# Exploring a minibinder interface with a Bacteroidaceae HNH protein

A phenylalanine on one of the target's strands lay at the heart of this site, within reach of both helices of a 66-residue minibinder. The target was an HNH nuclease domain-containing protein from Bacteroidaceae.

Target sequence: MEEIWKDILGYEGIYQVSNLGRIRSVDRVVLYSSGKKVFMRGNNLKLRYNNSGYLYVVLSKNQTKSFFLVHRLVANAFISNISNKSEIDHINAVRDDNRVCNLRWVTKIENRNNIHTKIANKEANKLANRSVGLLEKKVVQMDLEETTIRVFNSLHSIEKELGYSRANIARCCKGEKKTCYGFKWKFL

Starting binder: QNPLYSYLSPDEQRMVQALEQRMQTLEQQKRQARRQGGKGGRRLARNLQRQLDDLERFMANFPARR

Predicted complex (target, then binder):
């Protein structure tokens, strides 16, 4: 896909955004109130991650710095928003992939019901159901003489009450380890 | 009045604009501290930069949920 650049709304003649999710400043002449003209060379701007994994950029105009999510700049420039939707969906769920083809305007409700999220939720539920028998089996805690100390309702109960790793306890129950945490463990 | 903020509520727009102005003031104070120089000027500039970094972090995460 060839890269196309458009002016950023409110920053015409200063900054541009591309259909590939890049931001640049343009070569421009700035006229100060004194009448002095100053040439400003354009550059590609550094994109930064926020805490949620979205990319943002800092734009300067009139000595004021403003902060924008890159996906919003791309969508505003390249994707019509006739229905005036307020949020943007990353179609492949990769939050730093801001190519136009990976973005769409969505409502808050549509974003919550995102089909990619629904598919991921279905797959997570399917994986959880496949392991339900293992996670809900009662587990016997025994001393090294194999005398029963306690019966837990599940591996989750052991982790919640004692802080032991479910994976380690399960390995003991499967016979892959003789002991863990000073005890012997088996499924009931 | 930035048209890229139209998706924010009026209260959110006012808060963003107020924080942008605060950052502008801090930038001016930092530049002045650097021009003054010395150990005192450098310490003040570092403290102002720390405040600017905190504001940037807030601003970068503020619109991320929208």
């Amino acid at each position: 896909m060839e890269e196309i650049w458009k002016d950023i709304l409110g920053y015409e003649g200063i900054y541009q955004v591309s259909n590939l999710g890049r931001i640049r400043s343009v070569d421009r002449v700035v006229l100060y109130s004194s009448g002095k003209k100053v040439f400003m060379r354009g550059n590609n701007l550094k994109l930064r991650y926020n805490n949620s994994g979205y990319l943002y950029v800092v734009l300067s105009k009139n000595q004021t710095k403003s902060f924008f999510l890159v996906h919003r700049l791309v969508a505003n420039a390249f994707i019509s928003n006739i229905s005036n939707k307020s949020e943007i969906d990353h179609i492949n769920a990769v939050r730093d992939d801001n190519r136009v083809c990976n973005l769409r305007w969505v409502t808050k409700i549509e974003n919550r019901n995102n089909i990619h999220t629904k598919i991921a939720n279905k797959e997570a539920n399917k994986l959880a159901n496949r392991s339900v028998g293992l996670l809900e089996k009662k587990v016997v805690q025994m001393d090294l003489e194999e005398t029963t100390i306690r019966v837990f309702n599940s591996l989750h109960s052991i982790e919640k009450e004692l802080g032991y790793s479910r994976a380690n306890i399960a390995r003991c129950c499967k016979g892959e380890k003789k002991t863990c945490y000073g005890f012997k463990w088996k499924f009931l | 009045q930035n048209p890229l903020y139209s998706y924010l509520s009026p209260d959110e727009q006012r808060m963003v604009q107020a924080l942008e102005q605060r950052m502008q003031t801090l930038e001016q104070q930092k530049r002045q501290a650097r021009r003054q120089g010395g150990k005192g000027g450098r310490r003040l500039a570092r403290n102002l930069q720390r405040q600017l970094d905190d504001l940037e972090r807030f601003m970068a995460n503020f619109p991320a949920r929208r």

That residue, target Phe67, met binder Met23, Glu56 and Met59, while the binder's N-terminal loop rested against neighboring target Phe68. Every structure and binding outcome here came from computation, not experiment.

Each design was built from and compared with the template, the best design up to that point. Replacements always refer to binder residues.

## 1. Ala64Tyr

Ala64, late in the binder's second helix, had no persistent target contact. Tyrosine was predicted to destabilize the complex severely. The binder could not be placed reliably, so the cause remained uncertain, though the ring may have been too bulky.

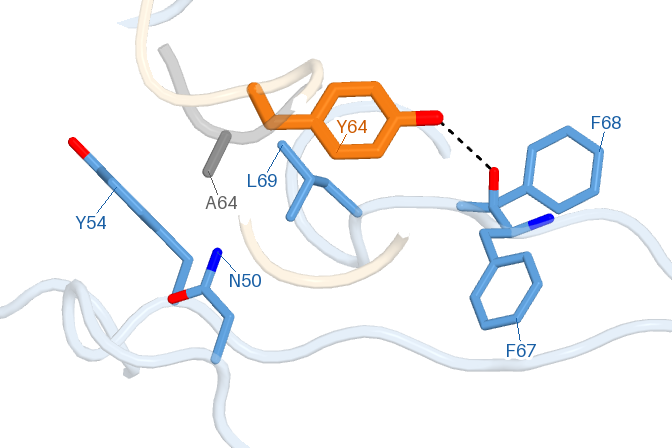
Ala64Tyr near target Tyr54, Phe67 and Leu69, with the old side chain gray, the new one orange and target residues blue. Dashes in these pictures mark polar contacts in a single prediction; some don't hold up in repeat predictions, and the text doesn't count them.

## 2. Gln24Lys and Met59Ile

Gln24 in the first helix touched target Gln63, and Met59 in the second lay against target Phe67. Replacing both left predicted affinity about the same, and the template was retained. Each new side chain kept its predecessor's partner, and small packing gains and losses along the first helix may have balanced out.

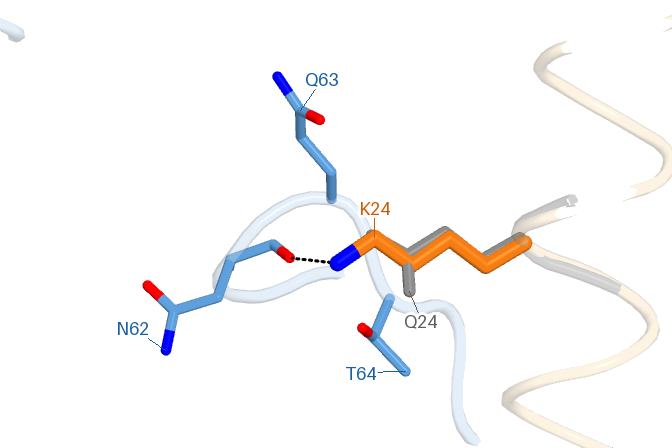
Gln24Lys beside target Asn62, Gln63 and Thr64.

## 3. Ala60Ile and Pro63Leu

In the second helix, Ala60 touched target Tyr56 and hydrogen-bonded through its backbone to target Asn50, while Pro63 had no regular partner. Together, the replacements were expected to enhance affinity, and this design became the template.

Ile60 nestled against target Asn50, Tyr56 and Leu69, and Leu63 reached target Phe67. New hydrogen bonds joined binder Tyr5 to the target Phe67 backbone and binder Asn61 to target Asn50. Fuller hydrophobic packing and removal of a helix-straining proline were both plausible reasons, but neither replacement was tested alone.

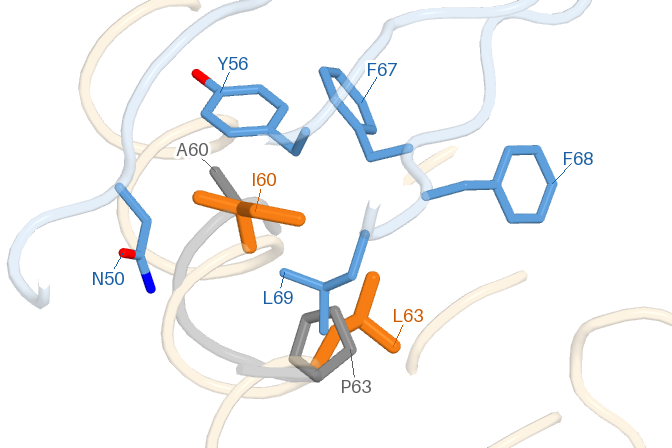
Ala60Ile and Pro63Leu with target Asn50, Tyr56, Phe67 and Leu69.

## 4. Glu56Gln

Binder Glu56 formed a salt bridge with target Arg48, hydrogen-bonded to target Tyr56, and touched both that ring and target Phe67. The neutral amide was predicted to be damaging. Gln56 preserved the hydrogen bond and the Phe67 contact but lost the salt bridge and the Tyr56 packing, suggesting that the negative charge mattered.

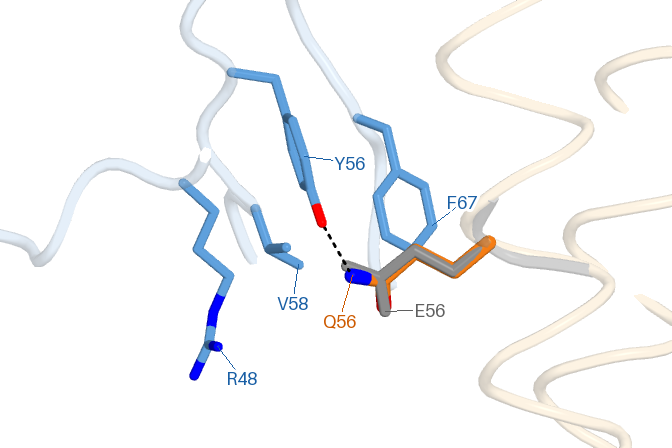
Glu56Gln near target Arg48, Tyr56 and Phe67, with the old binder overlaid on the new pose.

## 5. Pro3Asn and Ile60Phe

Pro3 in the N-terminal loop rested on target Leu9, while Ile60 contacted target Asn50, Tyr56 and Leu69. A large reduction in affinity was expected for this pair.

The binder shifted, Asn3 only grazed Leu9, and Phe60 no longer reached Leu69. Binder Asn2 also lost its contacts with target Tyr11 and Phe68. A looser loop or an ill-fitting ring could have been responsible.

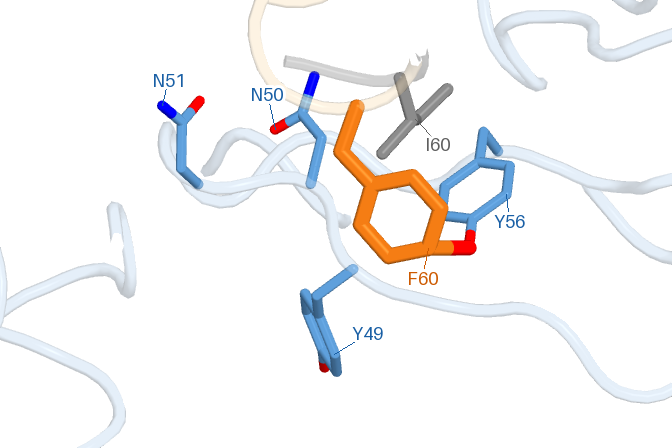
Ile60Phe near target Asn50, Asn51 and Tyr56, with the old binder overlaid on the new pose.

## 6. Leu4Ala and Tyr7Glu

In the same loop, Leu4 sat among target Tyr11, Phe68 and Leu73, and Tyr7 lay against target Arg72. These replacements were predicted to be highly damaging. No dependable binding arrangement emerged. Stripping hydrophobic surface from the loop probably cost more than a negative charge near Arg72 could repay, although the individual effects were not separated.

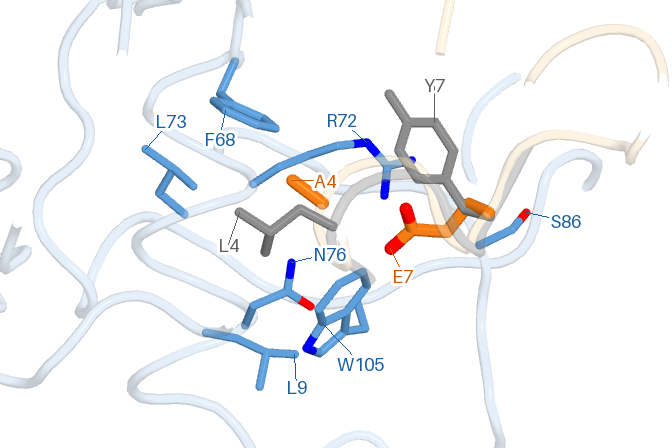
Leu4Ala and Tyr7Glu superimposed on the earlier pose, near target Phe68, Arg72 and Leu73.

## 7. Met59Ile

Met59, which contacted target Phe67, was now replaced alone. Isoleucine was predicted to stabilize the complex and was carried into the template.

Ile59 kept the Phe67 contact while binder Leu63 drew away from that ring, so the contacts did not explain the gain. The contrast with design 2 could have reflected the absence of Lys24 or the presence of Ile60 and Leu63.

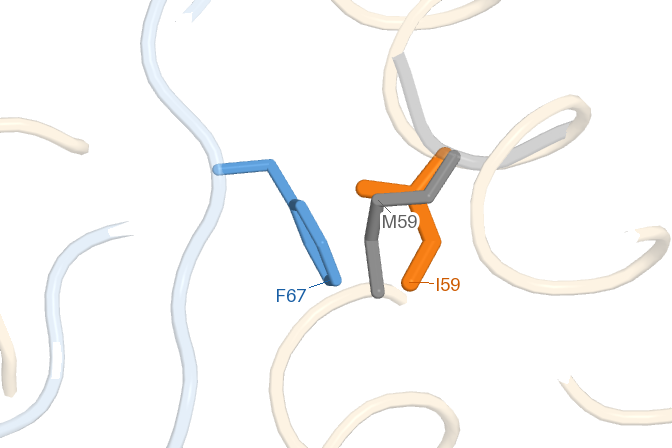
Met59Ile beside target Phe67, with the old binder overlaid on the new pose.

## 8. Met23Phe

Met23 met target Phe67 from the first helix. Phenylalanine was predicted to be tolerated, without enough benefit to be kept. It touched the same ring, suggesting that either hydrophobic side chain could serve.

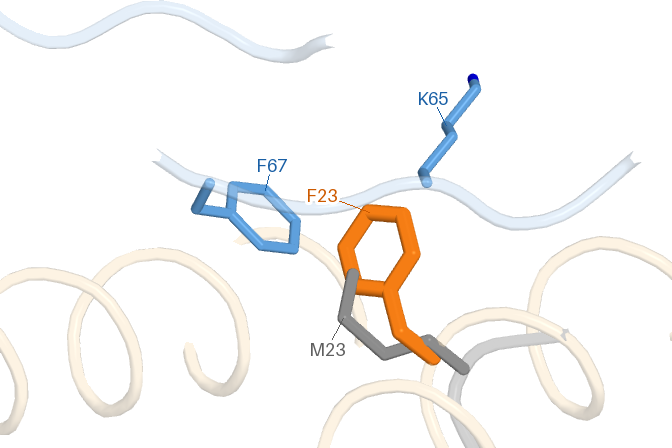
Met23Phe with target Lys65 and Phe67.

## 9. Gln24Lys

In this template, Gln24 hydrogen-bonded to the backbone of target Gln63. Expected affinity hardly moved with lysine, and glutamine stayed. Lys24 traded the bond for simple contact with Gln63, implying that the bond contributed little. This also made the surrounding sequence the likelier explanation for the difference between designs 2 and 7.

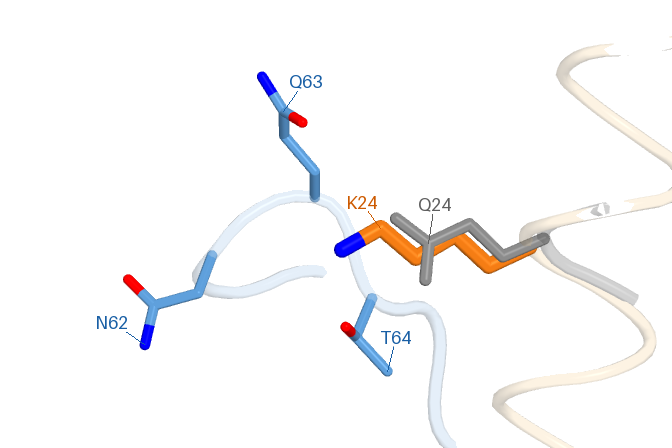
Gln24Lys alongside target Asn62, Gln63 and Thr64.

## 10. Phe58Tyr

Phe58 in the second helix had no lasting contact with the target. Adding a hydroxyl was predicted to be neutral, leaving the template unchanged. Tyr58 found no partner either, which probably explained the indifference.

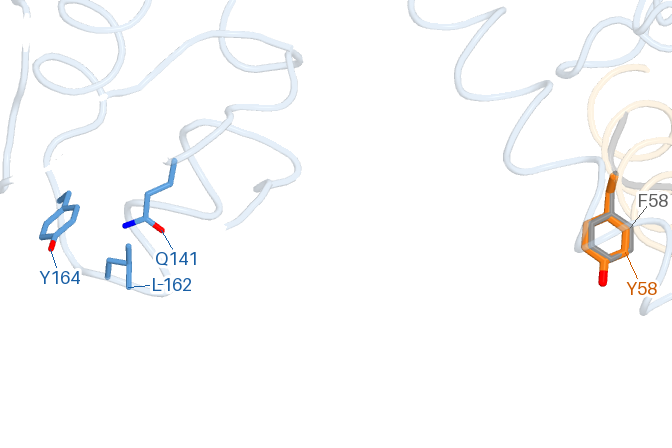
Phe58Tyr with target Gln141, Leu162 and Tyr164.

## 11. Met23Phe and Glu27Asp

Met23 touched target Phe67, and Glu27, a helical turn away, formed a salt bridge with target Lys65. The pair was predicted to make little difference and was not adopted.

Asp27 kept the salt bridge, and Phe23 touched both Lys65 and Phe67, while binder Arg66 lost its backbone hydrogen bond to target Arg72. The flexible lysine apparently accommodated the shorter acid.

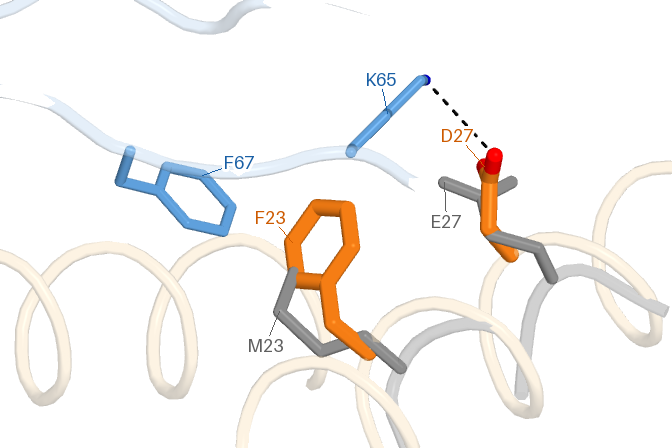
Met23Phe and Glu27Asp beside target Lys65 and Phe67.

## 12. Tyr5Trp

Loop residue Tyr5 lay against target Phe68 and hydrogen-bonded to the target Phe67 backbone. Tryptophan was expected to reduce affinity. It only brushed target Ser66 and Phe68, and the bond from binder Asn2 to target Tyr11 disappeared. The larger ring, lacking a hydroxyl, seemed unable to reproduce tyrosine's combination of packing and hydrogen bonding.

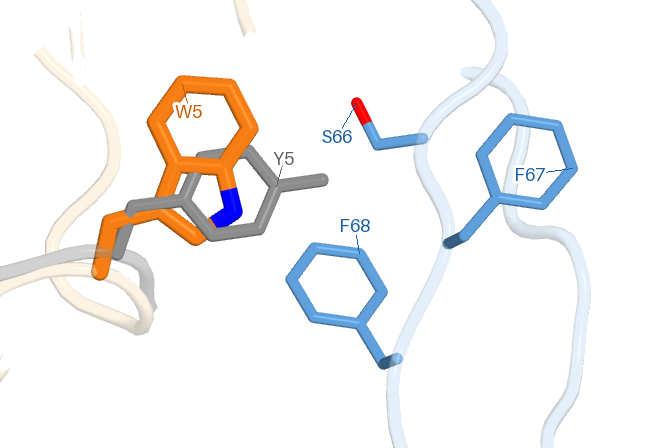
Tyr5Trp near target Ser66, Phe67 and Phe68.

## 13. Glu56Phe

Binder Glu56 still engaged target Arg48, Tyr56 and Phe67. Phenylalanine was predicted to destabilize the complex greatly. It touched both aromatic rings but made neither the salt bridge nor the hydrogen bond. Glutamine had kept that hydrogen bond and suffered less, suggesting that both polar interactions counted.

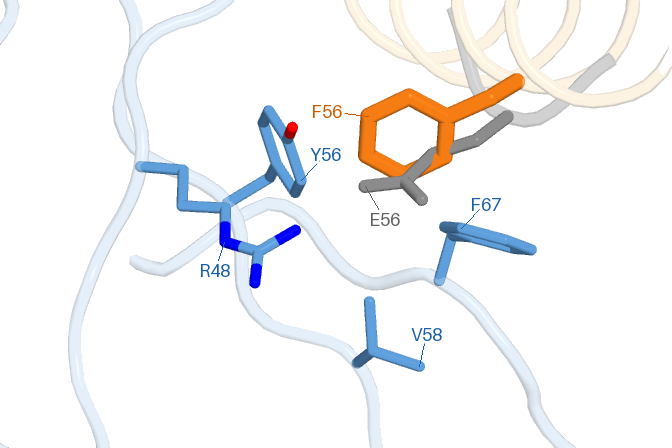
Glu56Phe among target Arg48, Tyr56, Val58 and Phe67.

## 14. Leu63Phe

Leu63 now made only glancing contact with target Phe67 and Leu69. Lower affinity was expected with phenylalanine. The ring found no stable partner, and binder Tyr5 and Asn61 lost their hydrogen bonds to target Phe67 and Asn50, respectively. Its bulk may have disturbed the binder's seating.

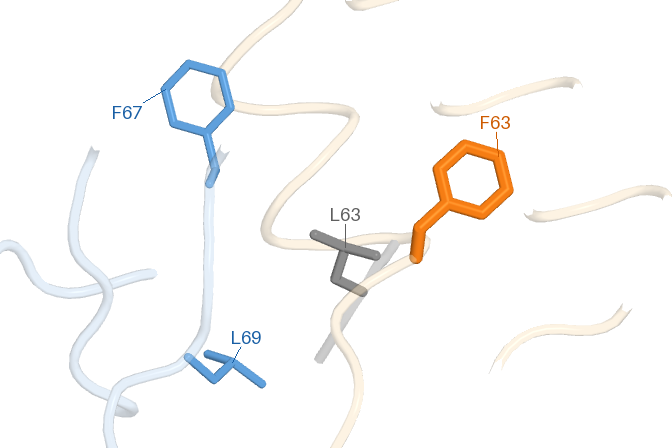
Leu63Phe near target Phe67 and Leu69.

## 15. Asp54Trp

Binder Asp54, in the second helix, had no consistent target partner. Tryptophan was predicted to be tolerated but offered no advantage and was dropped. It too stayed unengaged, probably because this position lay outside the interface.

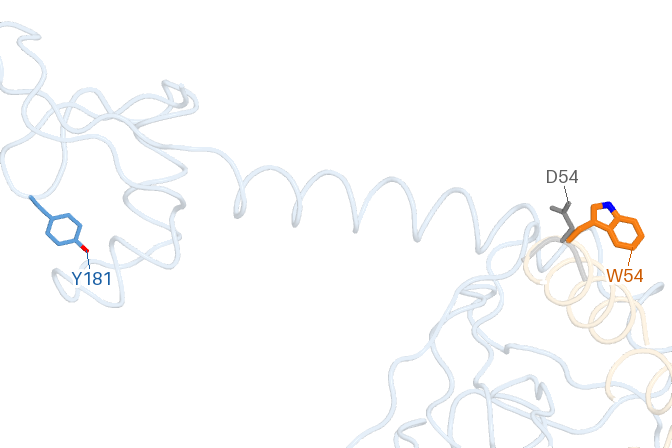
Asp54Trp with target Tyr181.

## 16. Gln28Asp and Leu44Arg

Neither Gln28 in the first helix nor Leu44 in the second held a target contact. Predicted affinity was essentially unchanged, and the template stood. The new charges also went unpartnered by the target, presumably lying too far away to matter.

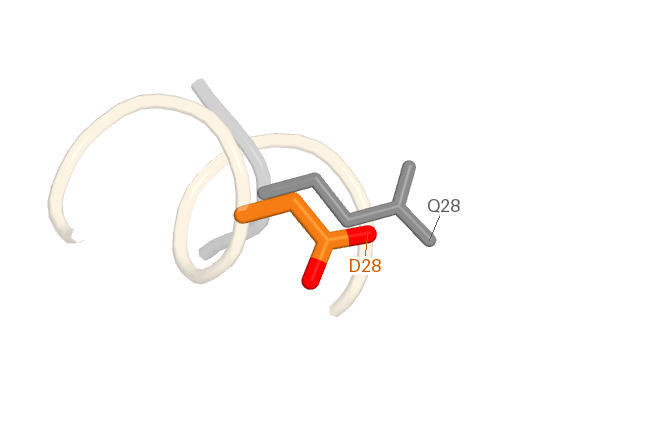
Gln28Asp, with no target residue near enough to show.

## 17. Asn61Asp

Binder Asn61 hydrogen-bonded to target Asn50 and the backbone of target Asn51, and also rested against Asn51. Aspartate was predicted to be about equivalent and was not carried forward. It bonded to both asparagines, suggesting that either small polar side chain suited this spot.

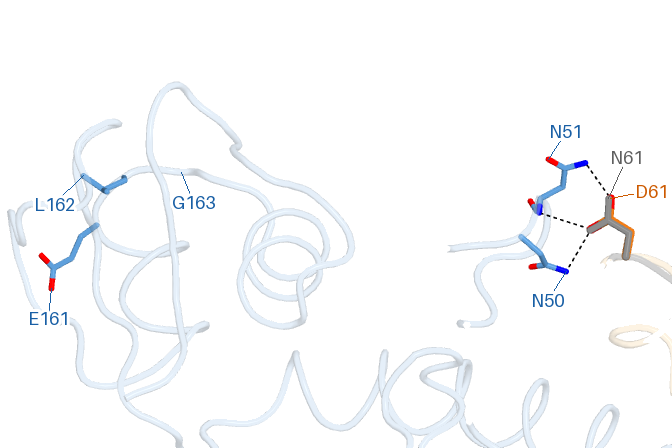
Asn61Asp with target residues including Asn50, Asn51 and Glu161.

## The final design

Design 7 was the best overall, carrying Met59Ile, Ala60Ile and Pro63Leu. It was expected to bind more tightly than the starting binder, and its interface was modelled with confidence.

Final sequence: QNPLYSYLSPDEQRMVQALEQRMQTLEQQKRQARRQGGKGGRRLARNLQRQLDDLERFIINFLARR

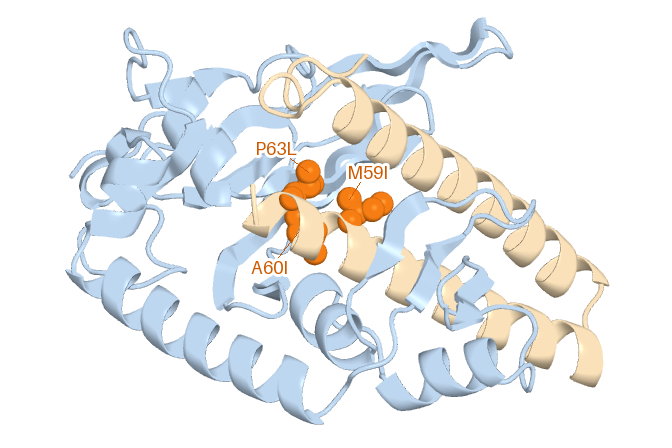
The final complex, with the target pale blue, the binder pale orange and side chains that differ from the start as orange spheres.

## What this target wanted from a binder

The predictions favored branched aliphatic side chains at binder positions 59, 60 and 63, near target Tyr56, Phe67 and Leu69. They preferred glutamate at binder position 56, pairing with target Arg48 and hydrogen-bonding to target Tyr56. They also favored an intact N-terminal loop, with Leu4 in its hydrophobic patch and Tyr5 bonded to the target backbone.

There was more latitude elsewhere in the binder: methionine or phenylalanine at 23, glutamine or lysine at 24, either acid at 27, and asparagine or aspartate at 61. Replacements at 28, 44, 54 and 58 brought no predicted gain.

The predictions argued against removing the charge at 56 and against Trp5, Phe63 or Tyr64. The pairs Pro3Asn with Ile60Phe and Leu4Ala with Tyr7Glu were also strongly disfavored. Although the site was rich in aromatic rings, no design that added one to the binder improved predicted affinity.